The starting design is a nanobody that sits against a mostly helical face of RelE, a bacterial addiction module toxin, using all three CDR loops and part of its framework. Every structure and binding effect described here is computed rather than measured.

The target sequence is: MLEILYYPEGSRGPVREYLDRLAKDRPKAFARLALDLEVLAAEGGRSQQITVRPLGSKLWELKREYDGIQYRLFFGIRRGIVWLLHNLEKKSAKTPKDDLELARKRLKEVMRQ

The starting nanobody is: DVQLVESGGGLVQAGGSLRLSCAASGFTFSKEDMYWGRQAPGKGREWVSDIDSDGGSTYYASSVKGRFTISRDNAKNTLYLQMNNLKPEDTALYYCVKILRTNGIGALVWGQGTQVTVSS

Predicted structure:
């Protein structure tokens, strides 16, 4: 079973803070994402209950659609750890290039650990 | 302190039915959305169904839609899952779940689970 840690230090950071806000503001979406993370920790990307895809350079994306919103969590896996690096909600045409570059930068930072 | 205690699991033949219950205490049940999750052997925990605090809206995973019915009795602080036309792939430990929001920190609270085993 993989451990889930949050950029930059493991227990706090932008993804952790985002999930805490989501739990307050949109609890059903939070519940879906929290369960997806449980599956990811137990099975990696093999489950039919979660949507994950490789983005190259050891970067991955978990996607959850709920109530018309696409929730995306960007992560990397190293030494039994899933590092949650960045999140994105797609309500409008925000460019994935900027988000990909941020996620890749953060991946390099946690890989040096 | 929140307690969620599931019951009603057991061994059943494919095509059969079971009704699960979850007794809830330690919070205002009627103000909380409630969830069923499950964990099949060798797999992670997955969402099965949820119901709004007043019982007005229900939601189901595609794998169980049309076969499972979530309900609640707010006077009895009890959550239910009626499972019909059970299949071997429904074999799992079934959990009652709620969201905890202590000090602005979001998490899931899980019961101990009740085992459902569907034989072919």
């Amino acid at each position: 079973m993989l451990e889930i840690l949050y950029y930059p230090e493991g227990s706090r950071g932008p993804v952790r803070e985002y999930l805490d806000r989501l739990a307050k503001d949109r609890p059903k979406a939070f519940a879906r994402l929290a369960l997806d993370l449980e599956v990811l920790a137990a099975e990696g990307g093999r489950s039919q209950q979660i949507t994950v895809r490789p983005l190259g350079s050891k970067l991955w994306e978990l996607k959850r659609e709920y109530d018309g919103i696409q929730y995306r969590l960007f992560f990397g896996i190293r030494r039994g750890i899933v590092w949650l690096l960045h999140n994105l909600e797609k309500k409008s045409a925000k460019t994935p290039k900027d988000d990909l570059e941020l996620a890749r930068k953060r991946l390099k930072e946690v890989m040096r650990q | 302190d929140v307690q969620l205690v599931e019951s009603g699991g057991g061994l059943v033949q494919a095509g059969g039915s079971l009704r699960l219950s979850c007794a809830a205490s330690g919070f205002t049940f009627s103000k909380e959305d409630m969830y069923w999750g499950r964990q099949a052997p060798g797999k992670g925990r997955e969402w099965v169904s949820d119901i709004d605090s007043d019982g007005g809206s229900t939601y189901y995973a595609s794998s169980v839609k049309g076969r499972f019915t979530i309900s609640r009795d707010n006077a009895k602080n009890t959550l239910y899952l009626q499972m019909n036309n059970l299949k071997p792939e429904d074999t799992a430990l079934y959990y009652c779940v709620k969201i905890l929001r202590t000090n602005g920190i979001g998490a899931l609270v899980w019961g101990q689970g009740t085992q459902v085993t569907v034989s072919s």

Residues are numbered sequentially along each chain, not by an antibody scheme. The binder's Asp33, Asp50 and Asp52 form salt bridges with RelE's Lys28, and Asp50 also pairs with its Arg32. The binder's Tyr35, Trp47, Ile99, Leu108 and Trp110 cover a largely nonpolar patch that includes RelE's Pro27, Phe30, Ala31, Ala34 and Leu35.

Round 1. What happens with R101G and L108W, both in CDR3?

Result: Computed binding falls sharply, and no reliable pose emerges. The binder's Arg101 had hydrogen-bonded to the backbone of RelE's Ala23, while Leu108 rested on RelE's Ala31, Ala34 and Leu35. The lost bond, the bulky tryptophan or both could be responsible.

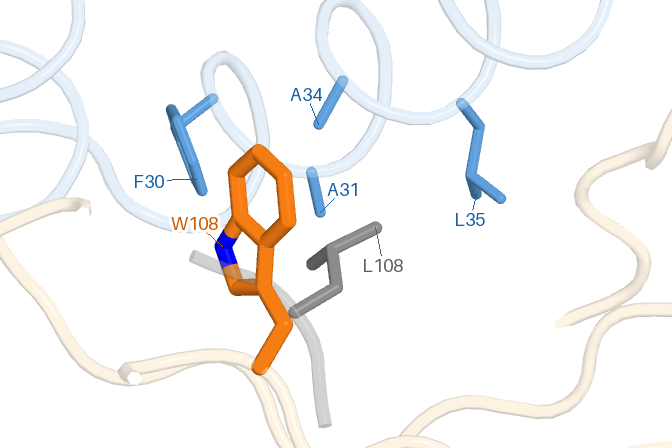
L108W is laid onto the earlier pose near RelE's Phe30, Ala31, Ala34 and Leu35, with the old side chain gray, the new one orange and target residues blue. The close-ups each come from a single predicted structure, whose polar contacts are dashed; the text goes by what most predictions agree on, which may be fewer bonds.

Round 2. What does removing two negative charges through D33V in CDR1 and D52S in CDR2 do?

Result: The variant is predicted to bind more tightly, and both mutations are kept. Both positions give up salt bridges to RelE's Lys28, but Val33 now packs against that lysine and neighboring Pro27, while Ser52 only grazes the lysine. The binder's Tyr35 and Trp47 also gain hydrogen bonds to the target backbone. With Asp50 still supplying a charge partner, nonpolar packing may be worth more than extra acids, though neither mutation is tested alone.

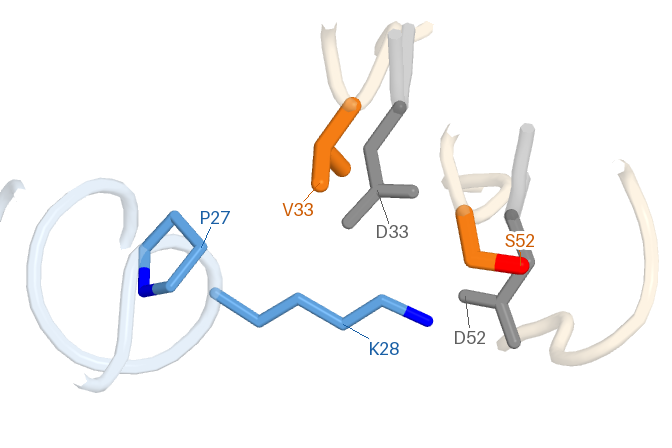
D33V and D52S are shown with RelE's Pro27 and Lys28.

Round 3. How does G104R in CDR3 fare?

Result: It is predicted to bind far more weakly than the best design so far. Gly104 had only brushed RelE's Arg16 and Asp20, and the variant cannot be placed with confidence. A long side chain may crowd this spot or restrict the loop.

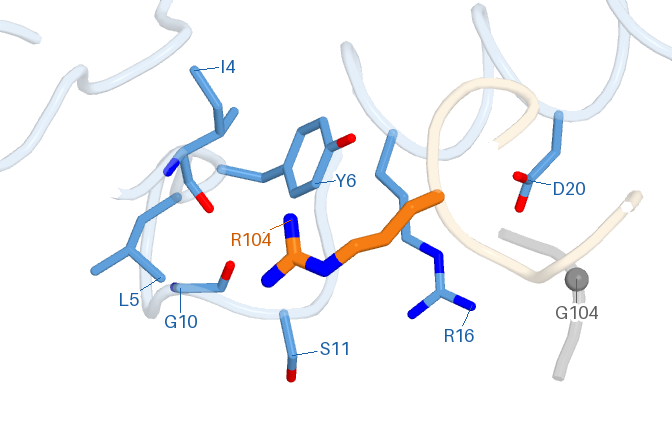
G104R is overlaid on the earlier pose near RelE's Tyr6, Arg16 and Asp20.

Round 4. What about an uncharged side chain there, G104Q?

Result: Computed binding again drops steeply, with no dependable pose. Positive charge therefore cannot explain both outcomes, which points to glycine's small size or backbone freedom.

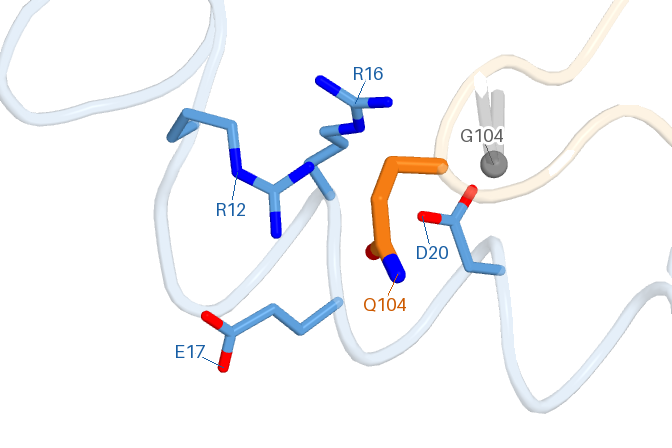
G104Q is overlaid on the earlier pose near RelE's Arg12, Arg16, Glu17 and Asp20.

Round 5. What does L108Y do on its own?

Result: Much weaker binding is predicted, and the pose becomes uncertain. Leucine had fitted against RelE's Ala31, Ala34 and Leu35, a nonpolar stretch of helix that probably has little room for a larger ring with a polar tip.

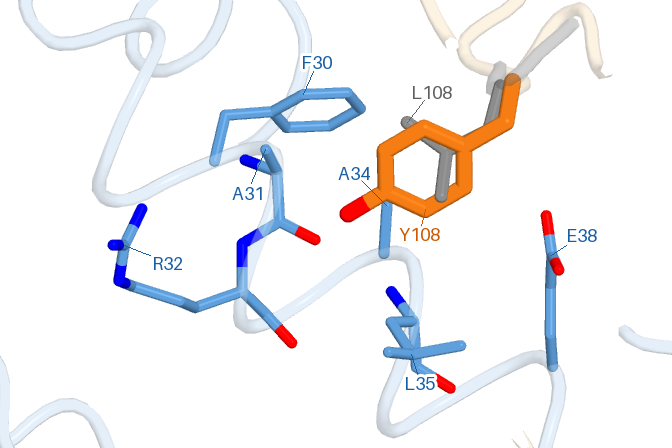
L108Y is laid onto the earlier pose beside RelE's Ala31, Ala34, Leu35 and Glu38.

Round 6. What follows from two prolines, S53P in CDR2 and G106P in CDR3?

Result: Computed binding goes up substantially, and both are carried forward. Where glycine had skimmed the target, Pro106 presses against RelE's Asp20, Ala23 and Phe30. Its ring adds nonpolar surface and may stiffen the loop. Binder position 53 has no lasting target contact before or after, but could contribute through loop shape.

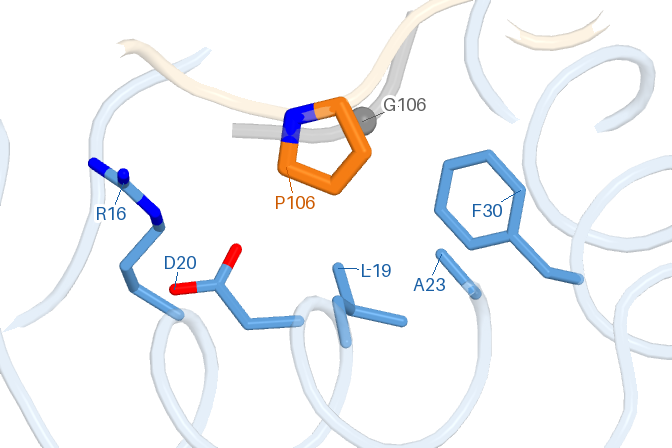
G106P is shown with RelE's Arg16, Leu19, Asp20, Ala23 and Phe30.

Round 7. How does the design respond to T102I in CDR3?

Result: It is predicted to bind much more weakly. Neither side chain holds a contact with RelE, so the effect appears indirect. The binder's Arg101 moves its hydrogen bond from the backbone of RelE's Ala23 to that of Asp20, and the binder's Ile105 leaves RelE's Tyr6.

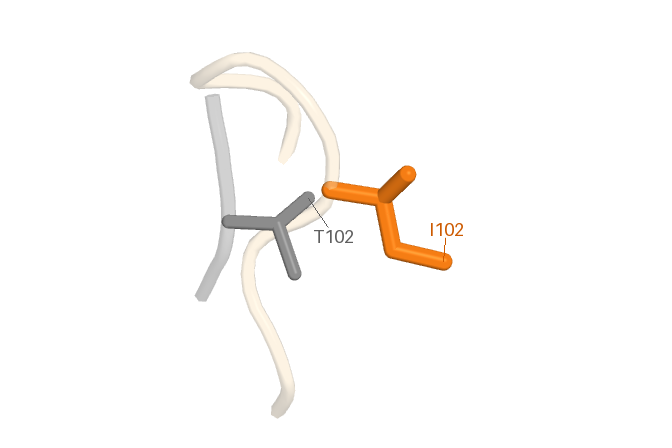
T102I is shown with no target residue near enough to draw.

Round 8. What is the effect of Y59I in CDR2?

Result: Computed binding goes far down, leaving no trustworthy pose. Tyr59 had lain against RelE's Arg32, and a flat ring may suit that arginine better than a short, branched side chain does.

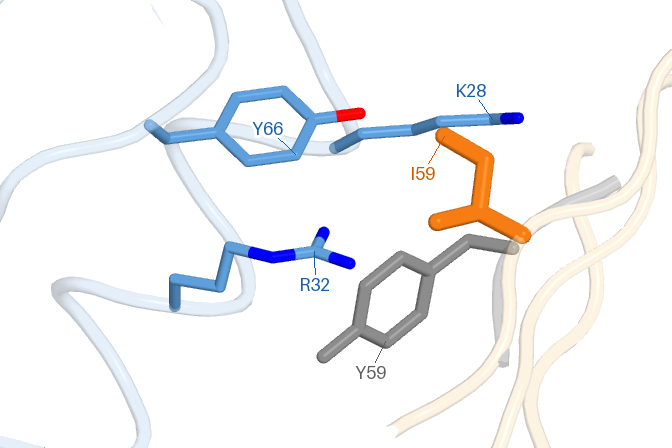
Y59I is overlaid on the earlier pose near RelE's Lys28, Arg32 and Tyr66.

Round 9. What if CDR2 takes D50N and Y59F together?

Result: The prediction is for far weaker binding, without a settled pose. Asparagine lacks the charge behind Asp50's salt bridges to RelE's Lys28 and Arg32, while phenylalanine keeps Tyr59's ring but drops its hydroxyl. The lost charge is a plausible cause, though the two effects cannot be separated.

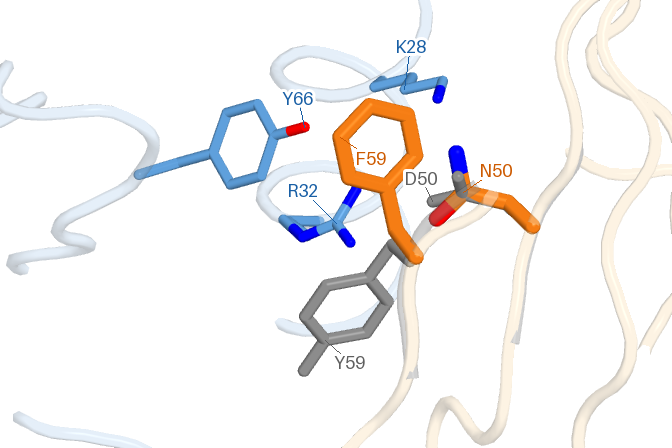
D50N and Y59F are laid onto the earlier pose by RelE's Lys28, Arg32 and Tyr66.

Round 10. How do I99Y and I105V in CDR3 play out?

Result: Computed binding drops heavily, and the binder's placement is unreliable. Ile99 had packed against RelE's Pro27 and Phe30, and Ile105 against its Tyr6 and Arg16. Tyrosine may overfill the first site, valine may underfill the second, or both.

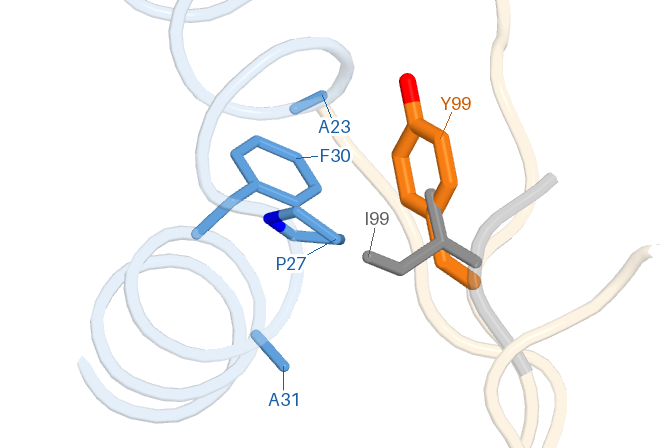
I99Y is shown with RelE's Ala23, Pro27, Phe30 and Ala31.

Round 11. What does Y35S in CDR1 bring?

Result: The variant is predicted to bind far more weakly and has no convincing pose. Tyr35 had hydrogen-bonded to the backbone of RelE's Pro27 while touching its Lys28 and Ala31. Serine keeps a hydroxyl but is probably too short for either job.

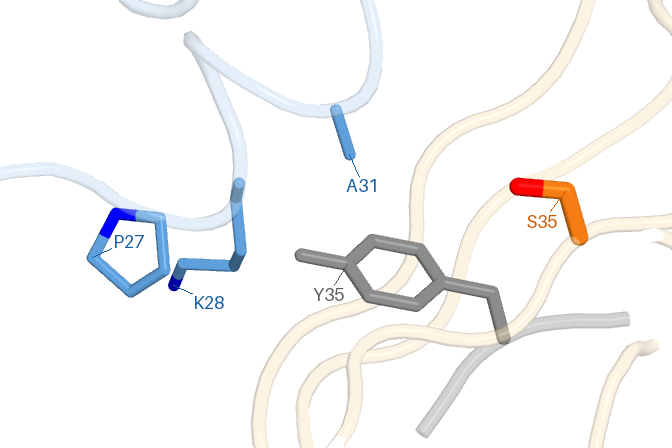
Y35S is shown with RelE's Pro27, Lys28 and Ala31.

Round 12. What happens when Y59N is paired with L108V?

Result: Computed binding goes down by a wide margin, and the pose shifts. Binder position 59 trades RelE's Arg32 for a hydrogen bond and packing with its Tyr66. Val108 meets RelE's Leu35 and Glu38 but misses the two alanines, and the binder's Tyr35 loses its backbone bond. The new contacts apparently do not make up for the old arrangement.

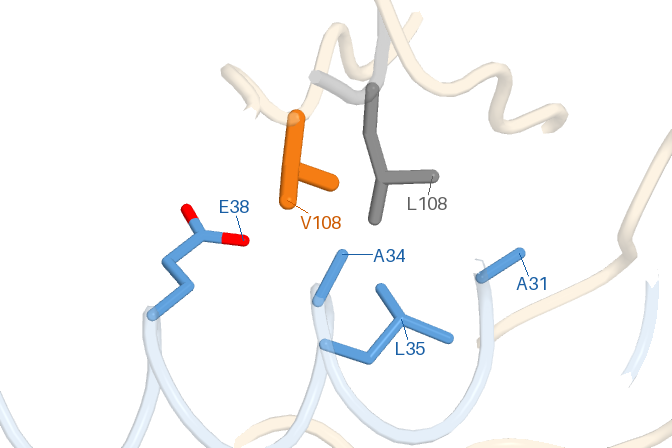
L108V is shown with RelE's Ala31, Ala34, Leu35 and Glu38.

Round 13. How does Y35Q, with a longer polar side chain than serine, fare?

Result: Predicted binding is much weaker than for the best design so far, with no clear pose. Glutamine can donate a hydrogen bond, but probably cannot reproduce the ring's packing against RelE's Lys28 and Ala31.

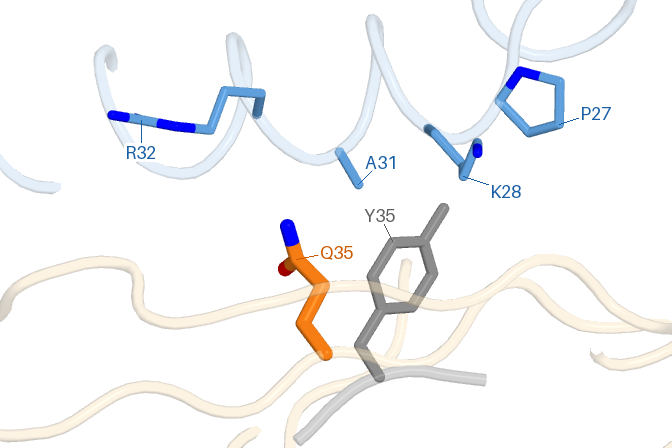
Y35Q is shown with RelE's Pro27, Lys28, Ala31 and Arg32.

Round 14. What comes of L100G in CDR3?

Result: The variant is predicted to bind far more tightly, and the mutation is kept. Position 100 has no stable target contact in either form, but its neighbors change partners. The binder's Arg101 exchanges its bond to RelE's Ala23 backbone for a salt bridge with Asp20, despite nearing the target's positive Arg16. The binder's Pro106 also gains contact with that arginine. Glycine may let the loop settle more favorably.

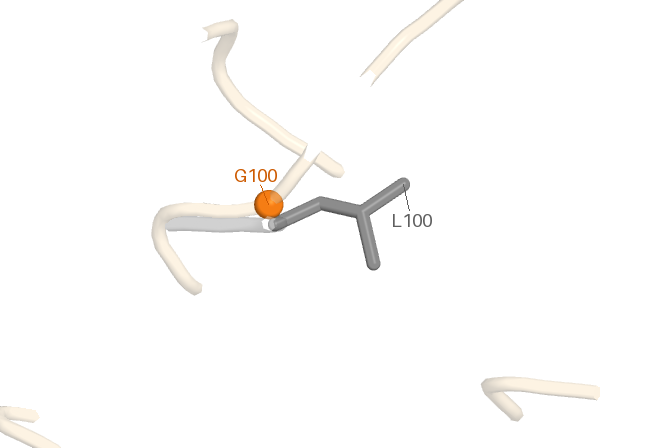
L100G is shown with no target residue within drawing range.

Round 15. What do I99L and G104Y do together?

Result: Computed binding goes down. Leu99 adds contacts with RelE's Ala23 and Ala31, but Tyr104 only grazes RelE's Tyr6 and loses the backbone hydrogen bond that Gly104 had made to its Arg16. The binder's Arg101 also loses its salt bridge, and Ile105 shifts toward RelE's Ile4 and Leu37. The lost polar contacts may outweigh the added packing.

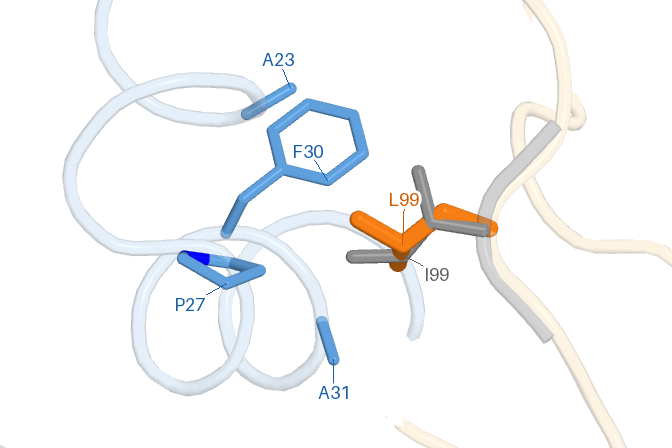
I99L is shown with RelE's Ala23, Pro27, Phe30 and Ala31.

Round 16. What about Y35A combined with T58N in CDR2?

Result: This pair is predicted to bind more weakly. Ala35 loses tyrosine's contacts with RelE's Pro27 and Ala31, while binder position 58 still only brushes RelE's Lys28. The target's Arg32 gains a hydrogen bond with the binder's Tyr59 but loses its salt bridge to Asp50. The contacts do not explain why this decline is milder than with Y35S or Y35Q.

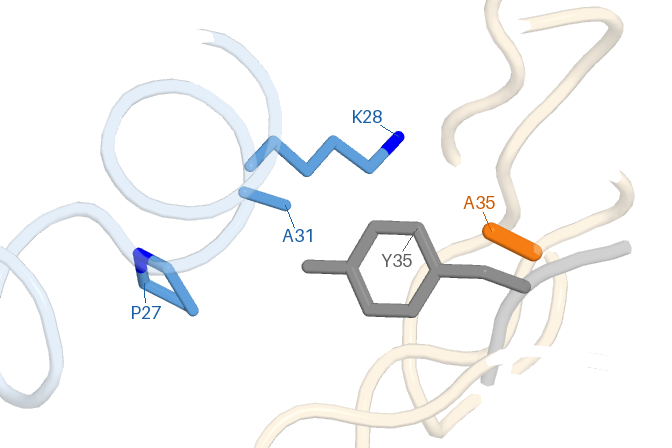
Y35A is shown with RelE's Pro27, Lys28 and Ala31.

Round 17. How does the design respond to R101W and L108Y?

Result: Computed binding falls a long way, and no pose can be trusted. Tryptophan cannot form Arg101's salt bridge with RelE's Asp20, but L108Y was already very costly alone, so tryptophan's share is unknown.

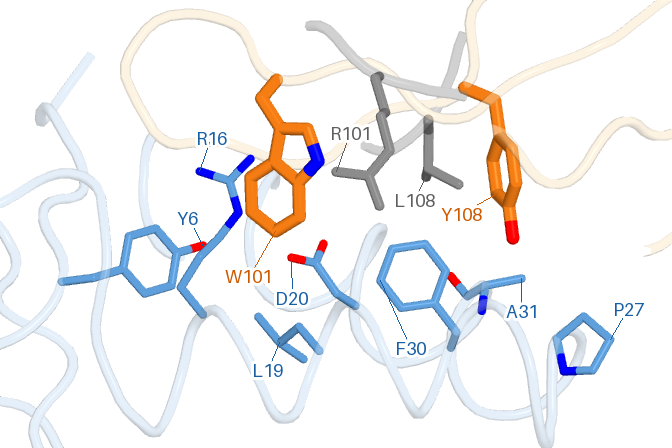
L108Y and R101W are laid onto the earlier pose near RelE's Arg16, Asp20, Phe30 and Ala31.

The best design overall comes from round 14. It carries D33V, D52S, S53P, L100G and G106P, and is predicted to bind far more tightly than the start, with a confidently modelled interface.

Its sequence is: DVQLVESGGGLVQAGGSLRLSCAASGFTFSKEVMYWGRQAPGKGREWVSDISPDGGSTYYASSVKGRFTISRDNAKNTLYLQMNNLKPEDTALYYCVKIGRTNGIPALVWGQGTQVTVSS

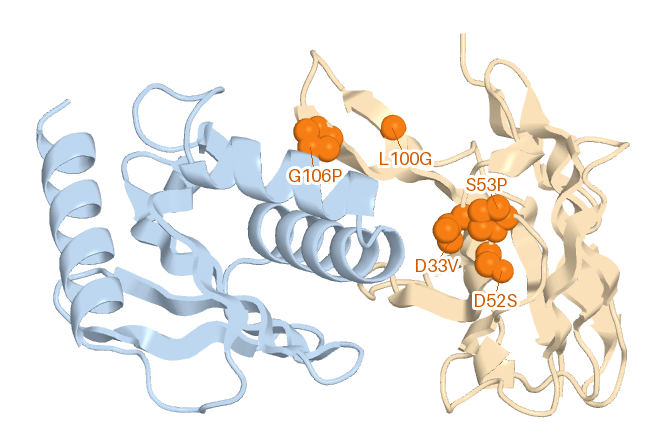
The whole final complex shows RelE in pale blue and the nanobody in pale orange, with side chains that differ from the start as orange spheres.

The predictions favor a binder that covers RelE's helix from Pro27 to Leu35 with closely fitted, mostly nonpolar side chains: Val33, Ile99, Leu108, and a Tyr35 that both packs and hydrogen-bonds. Framework residues Trp47 and Trp110 extend that cover and Arg45 pairs with RelE's Glu38, though these three are never varied. Opposite RelE's Lys28 and Arg32, the favored design keeps an acid at binder position 50 and does without those at 33 and 52.

In CDR3, the predictions favor glycines at 100 and 104, packing from Ile105 and Pro106, and a positive Arg101 facing RelE's Asp20. They argue against large side chains at binder position 104, aromatic rings at 108, and giving up the tyrosines at 35 and 59. They also favor threonine over isoleucine at 102, a reminder that loop residues can matter without touching the target.